# Mutating a minibinder against an Anaerofustis PAS domain

This site poses a problem of mixed chemistry. Nonpolar side chains lie among histidines, asparagines and charges of both signs, and a binder has to cover the greasy surface while compensating polar groups for the water they lose. The target is a PAS domain-containing protein from Anaerofustis, and the binder is a 73-residue minibinder.

Target sequence: MDLNVVFKGIVEDLDNPVCFVNMEHIITYLNKSAMKRYAHRGGEKLIGQSLFNCHNENSKKLTLEYIDKLINNDDLNEICIGHNDKHKETNYIVAVRDDNKKMIGYYERHEADK

Starting design: GLIVYEFELLENGEVELAVYEGPIPEKNVKSKIISLEEAKKLIEEVLEEAKKKGNKVEIFVFENDELIISIEV

Folding the sequences together gives this model.
Amino acid sequence: MDLNVVFKGIVEDLDNPVCFVNMEHIITYLNKSAMKRYAHRGGEKLIGQSLFNCHNENSKKLTLEYIDKLINNDDLNEICIGHNDKHKETNYIVAVRDDNKKMIGYYERHEADK
Amino acid sequence: GLIVYEFELLENGEVELAVYEGPIPEKNVKSKIISLEEAKKLIEEVLEEAKKKGNKVEIFVFENDELIISIEV
Repeated sequence: MDLNVVFKGIVEDLDNPVCFVNMEHIITYLNKSAMKRYAHRGGEKLIGQSLFNCHNENSKKLTLEYIDKLINNDDLNEICIGHNDKHKETNYIVAVRDDNKKMIGYYERHEADK
Repeated sequence: GLIVYEFELLENGEVELAVYEGPIPEKNVKSKIISLEEAKKLIEEVLEEAKKKGNKVEIFVFENDELIISIEV
């Protein structure tokens, strides 16, 4: 059994939207929930595009500041980025690191208010 | 800039509105509850103003978190 296939299968069906972005800020994976959440932004067509195609100038600046903090602080795994009243969620950027703690990408995590 | 209007149709007939500078929302998104009549009037006003002034606007209507209407000016 290839564990990469197993882990992708698990993430694919999570209710929580998962959008993975590499260190060049390219979206490389969206699970099913994320494709639905971002259907109005293109859904699966977002894969391979820059994350910042979907950001205004201020939002891009803030995102880069968060990512810089994660790069420079390998003890820090996530940063709260705000709350969405409509979705009733608190949102976080989460670092993904290799075995040497080098940041290889990041994703958004959504924590329900309920 | 781009202004985005998200309308969520609620089971009780009201509408939850979020407005933000797009394409994706700012870090904190506030919302408010308005009537269906207020939502319809607002959509008409926003579209008319955007066409007159050439403002970039996107309007999204959702039901149960599913997109049902998408309007871009």

All structures and mutation effects here are computed predictions, not measurements. Each mutant is built from and compared with the incumbent, the best design so far. The first incumbent is the starting design, which has no reliable placement on the target.

## Pro25→Phe

The binder bearing Pro25→Phe is predicted to engage the target more tightly than the starting design does, and it becomes the incumbent. From a binder loop, the new ring settles against target Val21, Leu51, Ile93, Tyr106, Tyr107 and Glu108. This mostly hydrophobic pocket probably gives a large aromatic side chain an anchorage that compact proline cannot reach.

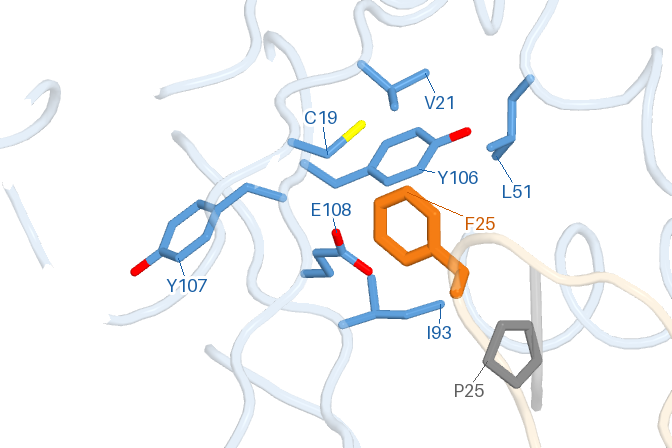
Pro25→Phe beside target Val21, Leu51, Ile93, Tyr106 and Tyr107, with the old binder overlaid on the new pose, the old side chain gray, the new one orange and target residues blue. Throughout, dashed lines are the polar contacts of just the one model drawn; the discussion ignores those that don't recur across predictions.

## Glu6→Ala

In terms of predicted binding, Glu6→Ala is a large step backward, and it is dropped. Glu6, on the binder's first strand, forms a salt bridge with target Lys86. With alanine there, the binder can no longer be placed reliably, which suggests that this charge pair helps fix its orientation.

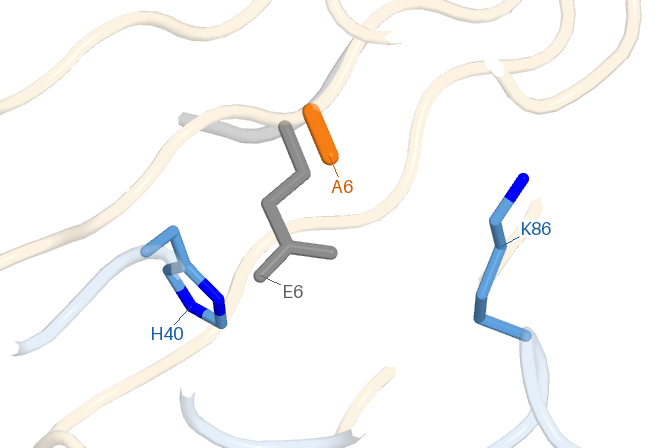
Glu6→Ala with target His40 and Lys86.

## Leu2→Met

Leu2→Met leaves computed affinity about as it is, so the incumbent stands. Binder loop residue Leu2 rests against target Cys54 and makes a backbone hydrogen bond to target Asn56. Methionine only grazes both, while binder Phe25 picks up target Cys19. The small loss and gain may offset each other.

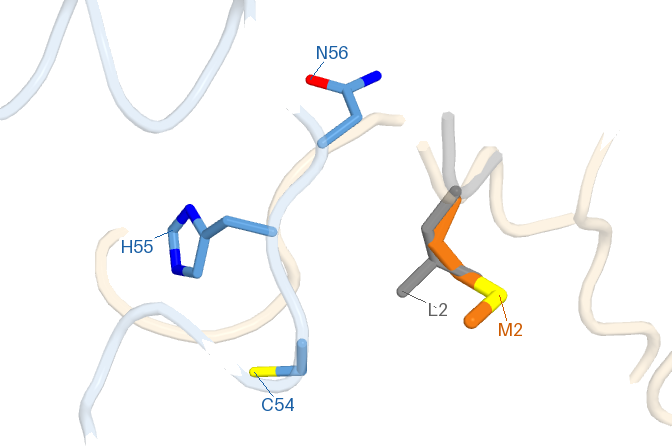
Leu2→Met with target Cys54, His55 and Asn56.

## Leu2→Phe

In the modelled complex, the Leu2→Phe mutant binds about as favorably as the incumbent and is not kept. Leucine's contacts give way to glancing ones with target Asn53, Cys54 and Asn56, and binder Ile24 also comes away from Cys54. Position 2 appears to tolerate several nonpolar shapes without rewarding extra bulk.

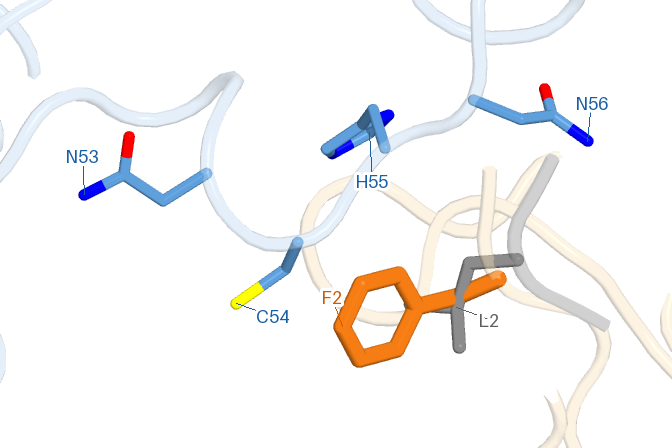
Leu2→Phe with target Asn53, Cys54, His55 and Asn56.

## Lys27→Gly + Leu67→Phe

The affinity prediction for Lys27→Gly + Leu67→Phe is an improvement, and both mutations carry forward. Binder loop residue Lys27 hydrogen-bonds to target Ser59 and Thr63, lies against target Leu62 and Thr63, and pairs its backbone with target Gly82 and His83. Glycine retains only faint contact with the target's strands. On the binder's fifth strand, Phe67 meets target His40, as leucine does.

Elsewhere, binder Tyr20 gains a hydrogen bond to target Asn84, and binder Glu21 gains backbone hydrogen bonds with target Asn56 and Ser59. Glycine may let the loop reseat, or a phenyl ring may suit histidine better, but neither mutation can be credited alone.

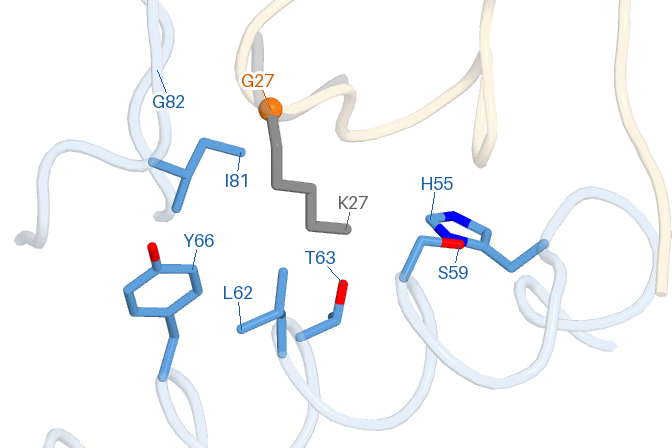
Lys27→Gly with target Ser59, Leu62, Thr63, Ile81 and Gly82.

## Phe62→Tyr

Following Phe62→Tyr, the binder is expected to bind more weakly, so phenylalanine stays. On the binder's fourth strand, Phe62 lies against target His40, whereas tyrosine merely skims target His40 and Lys86. The added hydroxyl needs room and a polar partner, and it may push the ring out of position.

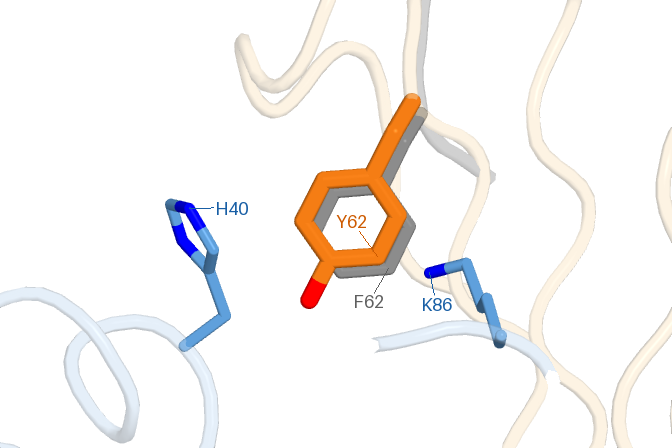
Phe62→Tyr with target His40 and Lys86.

## Tyr20→Arg

The binder bearing Tyr20→Arg is predicted to engage the target less tightly than the incumbent does, and it is set aside. Tyr20, on the binder's second strand, hydrogen-bonds to target Asn84. Arginine makes only marginal contact there and brings positive charge near target Lys86.

Binder Glu8 gains a salt bridge to that lysine, and binder Gly27 gains backbone bonds to target His83 and Asn91. These apparently fail to repay the losses, which include binder Glu21's backbone bonds to target Asn56 and Ser59.

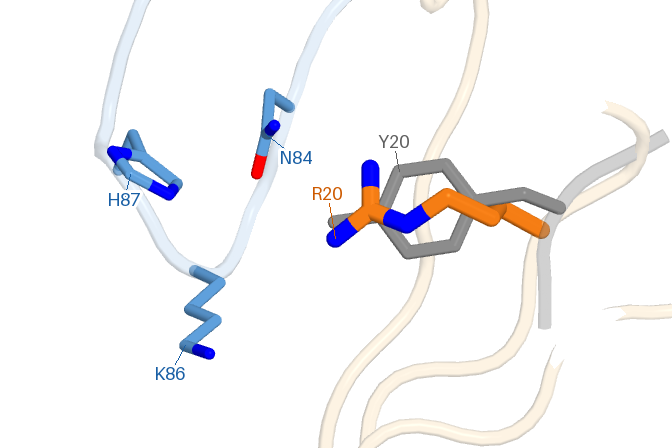
Tyr20→Arg with target Asn84, Lys86 and His87.

## Phe62→Leu

For modelled binding, Phe62→Leu is a step backward, and the incumbent holds. Leucine gives up the ring's contact with target His40 and finds no lasting replacement. Binder Leu2 and Glu6 gain contacts, but binder Glu21 loses some with target Asn56 and Asn58. Taken with the tyrosine result, this suggests that the position favors a flat, unsubstituted ring.

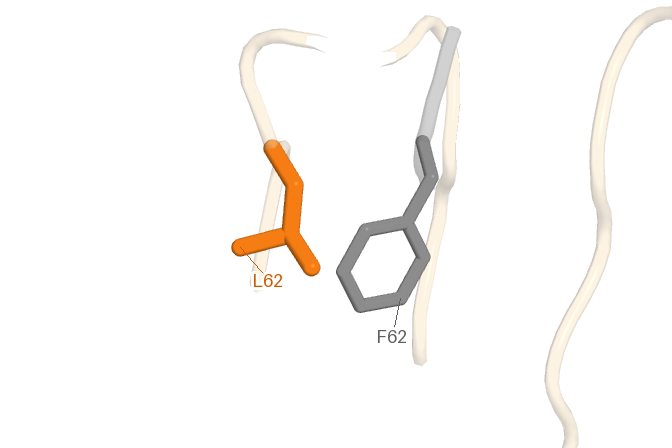
Phe62→Leu, with the old binder overlaid on the new pose and no target residue near enough to draw.

## Glu26→Ser

Glu26→Ser improves predicted affinity and joins the incumbent. Binder loop residue Glu26 forms a salt bridge with target Arg37 and a hydrogen bond with target Asn84, but it also sits near the negative charge of target Glu108. Serine sheds these interactions, keeps the backbone hydrogen bond to target Asn91 and adds a side-chain bond to it. Relief of repulsion plausibly outweighs the lost salt bridge.

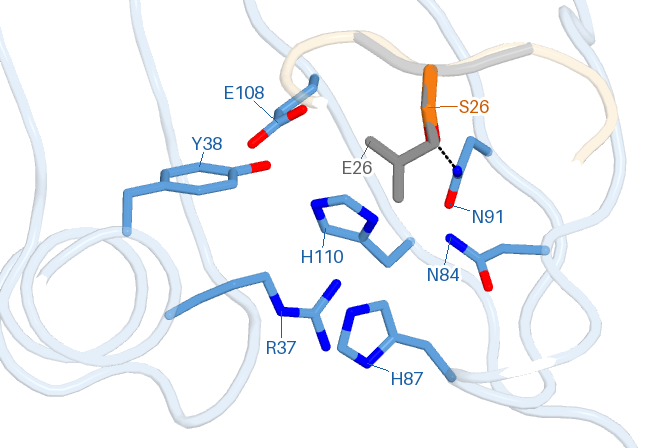
Glu26→Ser with target Arg37, Asn84, Asn91 and Glu108.

## Pro23→Glu

In the computed complex, the Pro23→Glu mutant binds more favorably and takes over as incumbent. Proline in this binder loop simply leans on target Arg41 and Cys54. Glutamate lies along target His40 and Arg41, hydrogen-bonding to the first and forming a salt bridge with the second. Its backbone also bonds with that of Cys54, perhaps through the amide hydrogen that proline lacks.

Neighboring binder Ile24 gains target Cys19 and Leu46, while binder Ser26 loses its side-chain bond to target Asn91. The new hydrogen bonds probably seat the loop better.

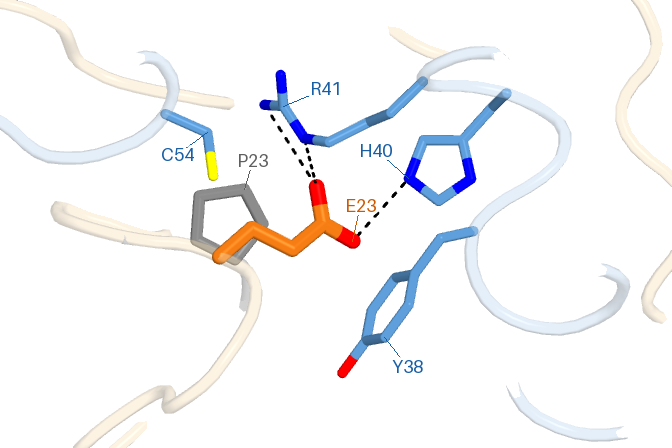
Pro23→Glu with target Tyr38, His40, Arg41 and Cys54.

## Glu44→Lys

The affinity prediction for Glu44→Lys shows no real departure from the incumbent, which is retained. Position 44 lies on the binder's helix, and neither side chain makes lasting contact with the target. That likely explains why even a charge reversal matters so little.

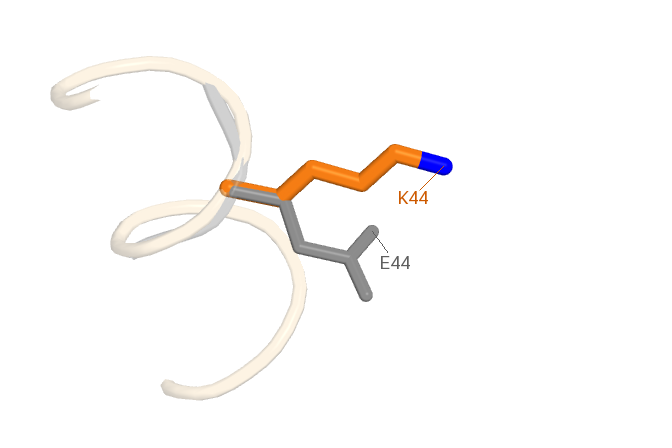
Glu44→Lys, with no target residue near enough to draw.

## Glu23→Gln

Following Glu23→Gln, the binder is expected to bind about as strongly as before, and glutamate stays. Glutamine preserves the hydrogen bond to target His40 and the backbone pairing with target Cys54, and it trades the salt bridge with target Arg41 for a hydrogen bond. Hydrogen bonding therefore seems to matter more here than negative charge.

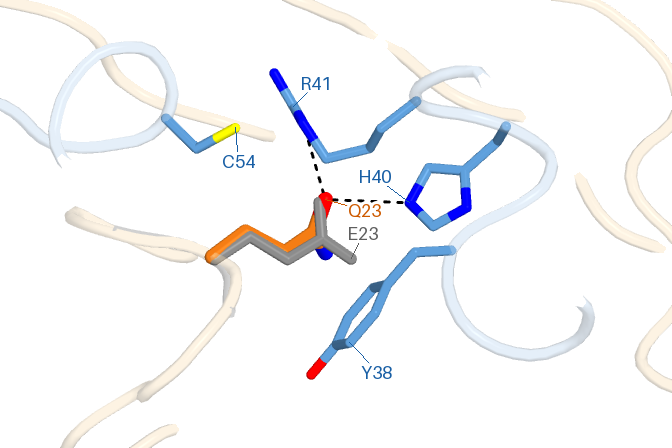
Glu23→Gln with target Tyr38, His40, Arg41 and Cys54.

## Glu23→Lys

The binder bearing Glu23→Lys is predicted to engage the target far less tightly, and it is discarded. Lysine still touches target Arg41 and Cys54, but the salt bridge and hydrogen bonds of glutamate disappear. Binder Leu2 also loses its hold on target Cys54 and Asn56. Unlike glutamate or glutamine, a charged lysine side chain cannot accept hydrogen bonds, and Arg41 probably repels it.

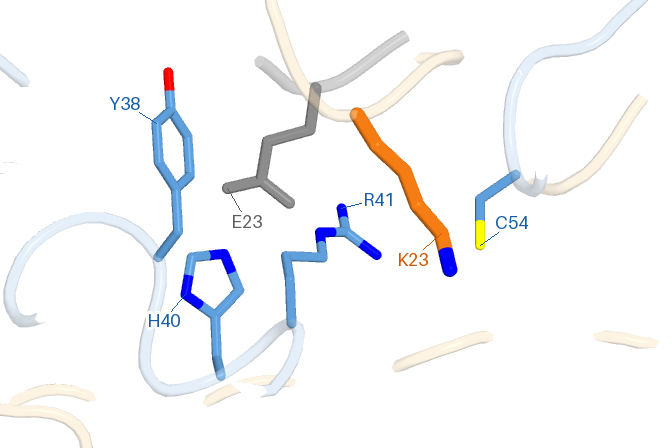
Glu23→Lys with target Tyr38, His40, Arg41 and Cys54.

## Gly1→His + Phe62→Asp

In terms of computed binding, Gly1→His + Phe62→Asp is a large step backward, and neither is kept. The binder's terminal glycine only brushes target Asn56, and histidine finds no stable partner. Aspartate forfeits the ring's contact with target His40. Binder Val4 now meets His40, but binder Leu2 leaves target Cys54 and Asn56. Loss of the ring fits the earlier results at position 62, although histidine may share the blame.

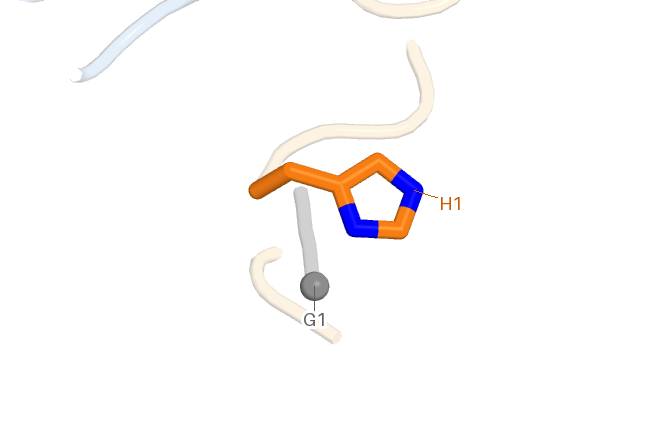
Gly1→His, with the old binder overlaid on the new pose and no target residue near enough to draw.

## Gly22→Ser + Phe67→Leu

In the modelled complex, the Gly22→Ser + Phe67→Leu mutant binds less favorably, so the incumbent stands. Binder loop residue Gly22 lightly touches target Cys54, His55 and Ser59, while serine presses against His55. Binder position 67 meets target His40 with either side chain.

Binder Ser26 loses its backbone bond to target Asn91, and binder Phe60 parts from target Arg41. Serine may crowd the loop, or leucine may fit less well than the ring; this pair cannot separate the two.

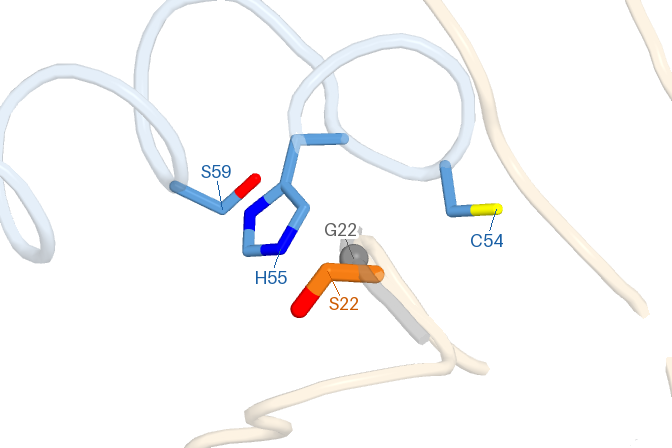
Gly22→Ser with target Cys54, His55 and Ser59.

## Ile69→Glu

Predicted affinity with Ile69→Glu improves on the incumbent, and the mutation is adopted. Neither residue at this position on the binder's fifth strand stays in touch with the target. Elsewhere, binder Glu6 gains close contact with target Lys86, and binder Ser26 loses its backbone bond to target Asn91. The contacts do not clearly explain the gain.

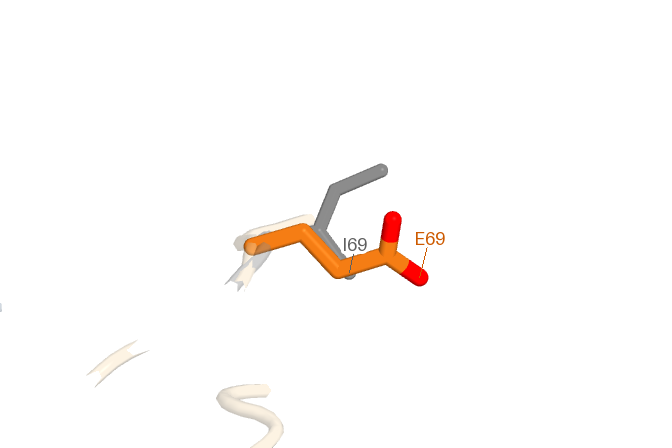
Ile69→Glu, with no target residue near enough to draw.

## Phe25→Pro

Following Phe25→Pro, the binder is expected to bind far more weakly, and the reversion is rejected. Phenylalanine fills the pocket lined by target Cys19, Val21, Leu51, Ile93, Tyr106 and Tyr107, and its backbone bonds to target Glu108. Proline keeps none of this. Binder Glu23 and Ile24 lose contacts too, which supports the view that the ring anchors the surrounding loop.

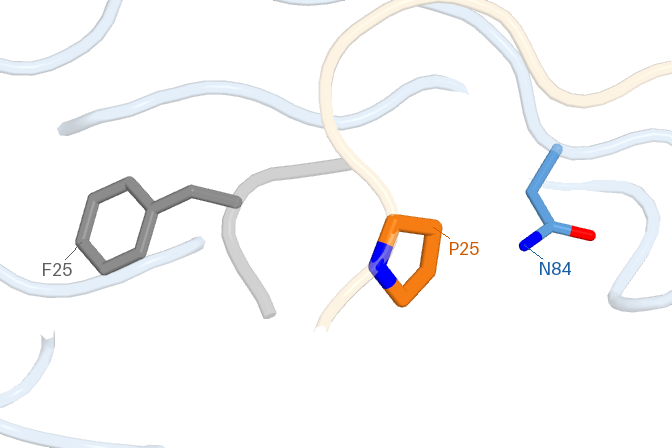
Phe25→Pro with target Asn84, the old binder overlaid on the new pose.

## Asn28→Ser

The binder bearing Asn28→Ser is predicted to engage the target about as tightly as the incumbent, which remains in place. Binder loop residue Asn28 hydrogen-bonds to the backbone of target His83, while the shorter serine only skirts target Ile81, Gly82 and His83. That bond appears dispensable, perhaps because water can replace it.

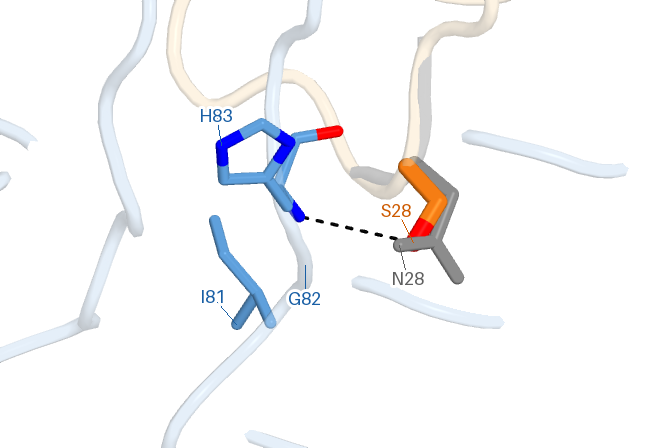
Asn28→Ser with target Ile81, Gly82 and His83.

## The resulting design

The best design overall carries Pro23→Glu + Pro25→Phe + Glu26→Ser + Lys27→Gly + Leu67→Phe + Ile69→Glu. Its predicted binding is far better than the starting design's, and its interface is modelled with confidence.

Final sequence: GLIVYEFELLENGEVELAVYEGEIFSGNVKSKIISLEEAKKLIEEVLEEAKKKGNKVEIFVFENDEFIESIEV

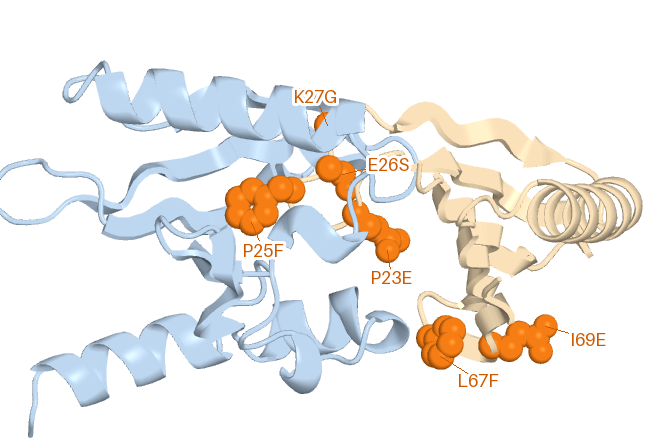
The whole final complex, with the target pale blue, the binder pale orange and side chains that differ from the start as orange spheres.

## What this target wants from a binder

The predictions favor a loop that places phenylalanine at binder position 25 in the target's hydrophobic pocket, with binder Ile24 covering the adjacent surface. Binder position 23 does best with a hydrogen-bond acceptor, glutamate or glutamine, facing target His40 and Arg41. Small, neutral serine is preferred over glutamate at binder position 26, near target Glu108.

On the binder's strands, the predictions favor Glu6 opposite target Lys86, Tyr20 beside target Asn84 and Phe62 against target His40. Binder Gly27 and Phe67 are supported only as a pair, and Glu69 helps for no evident reason. Binder positions 2, 28 and 44 tolerate the substitutions tried.

The changes to avoid in the binder, by these predictions, are removing the ring at 25 or the carboxylate at 6, putting positive charge at 20 or 23 near the target's basic residues, and replacing the plain phenyl ring at 62.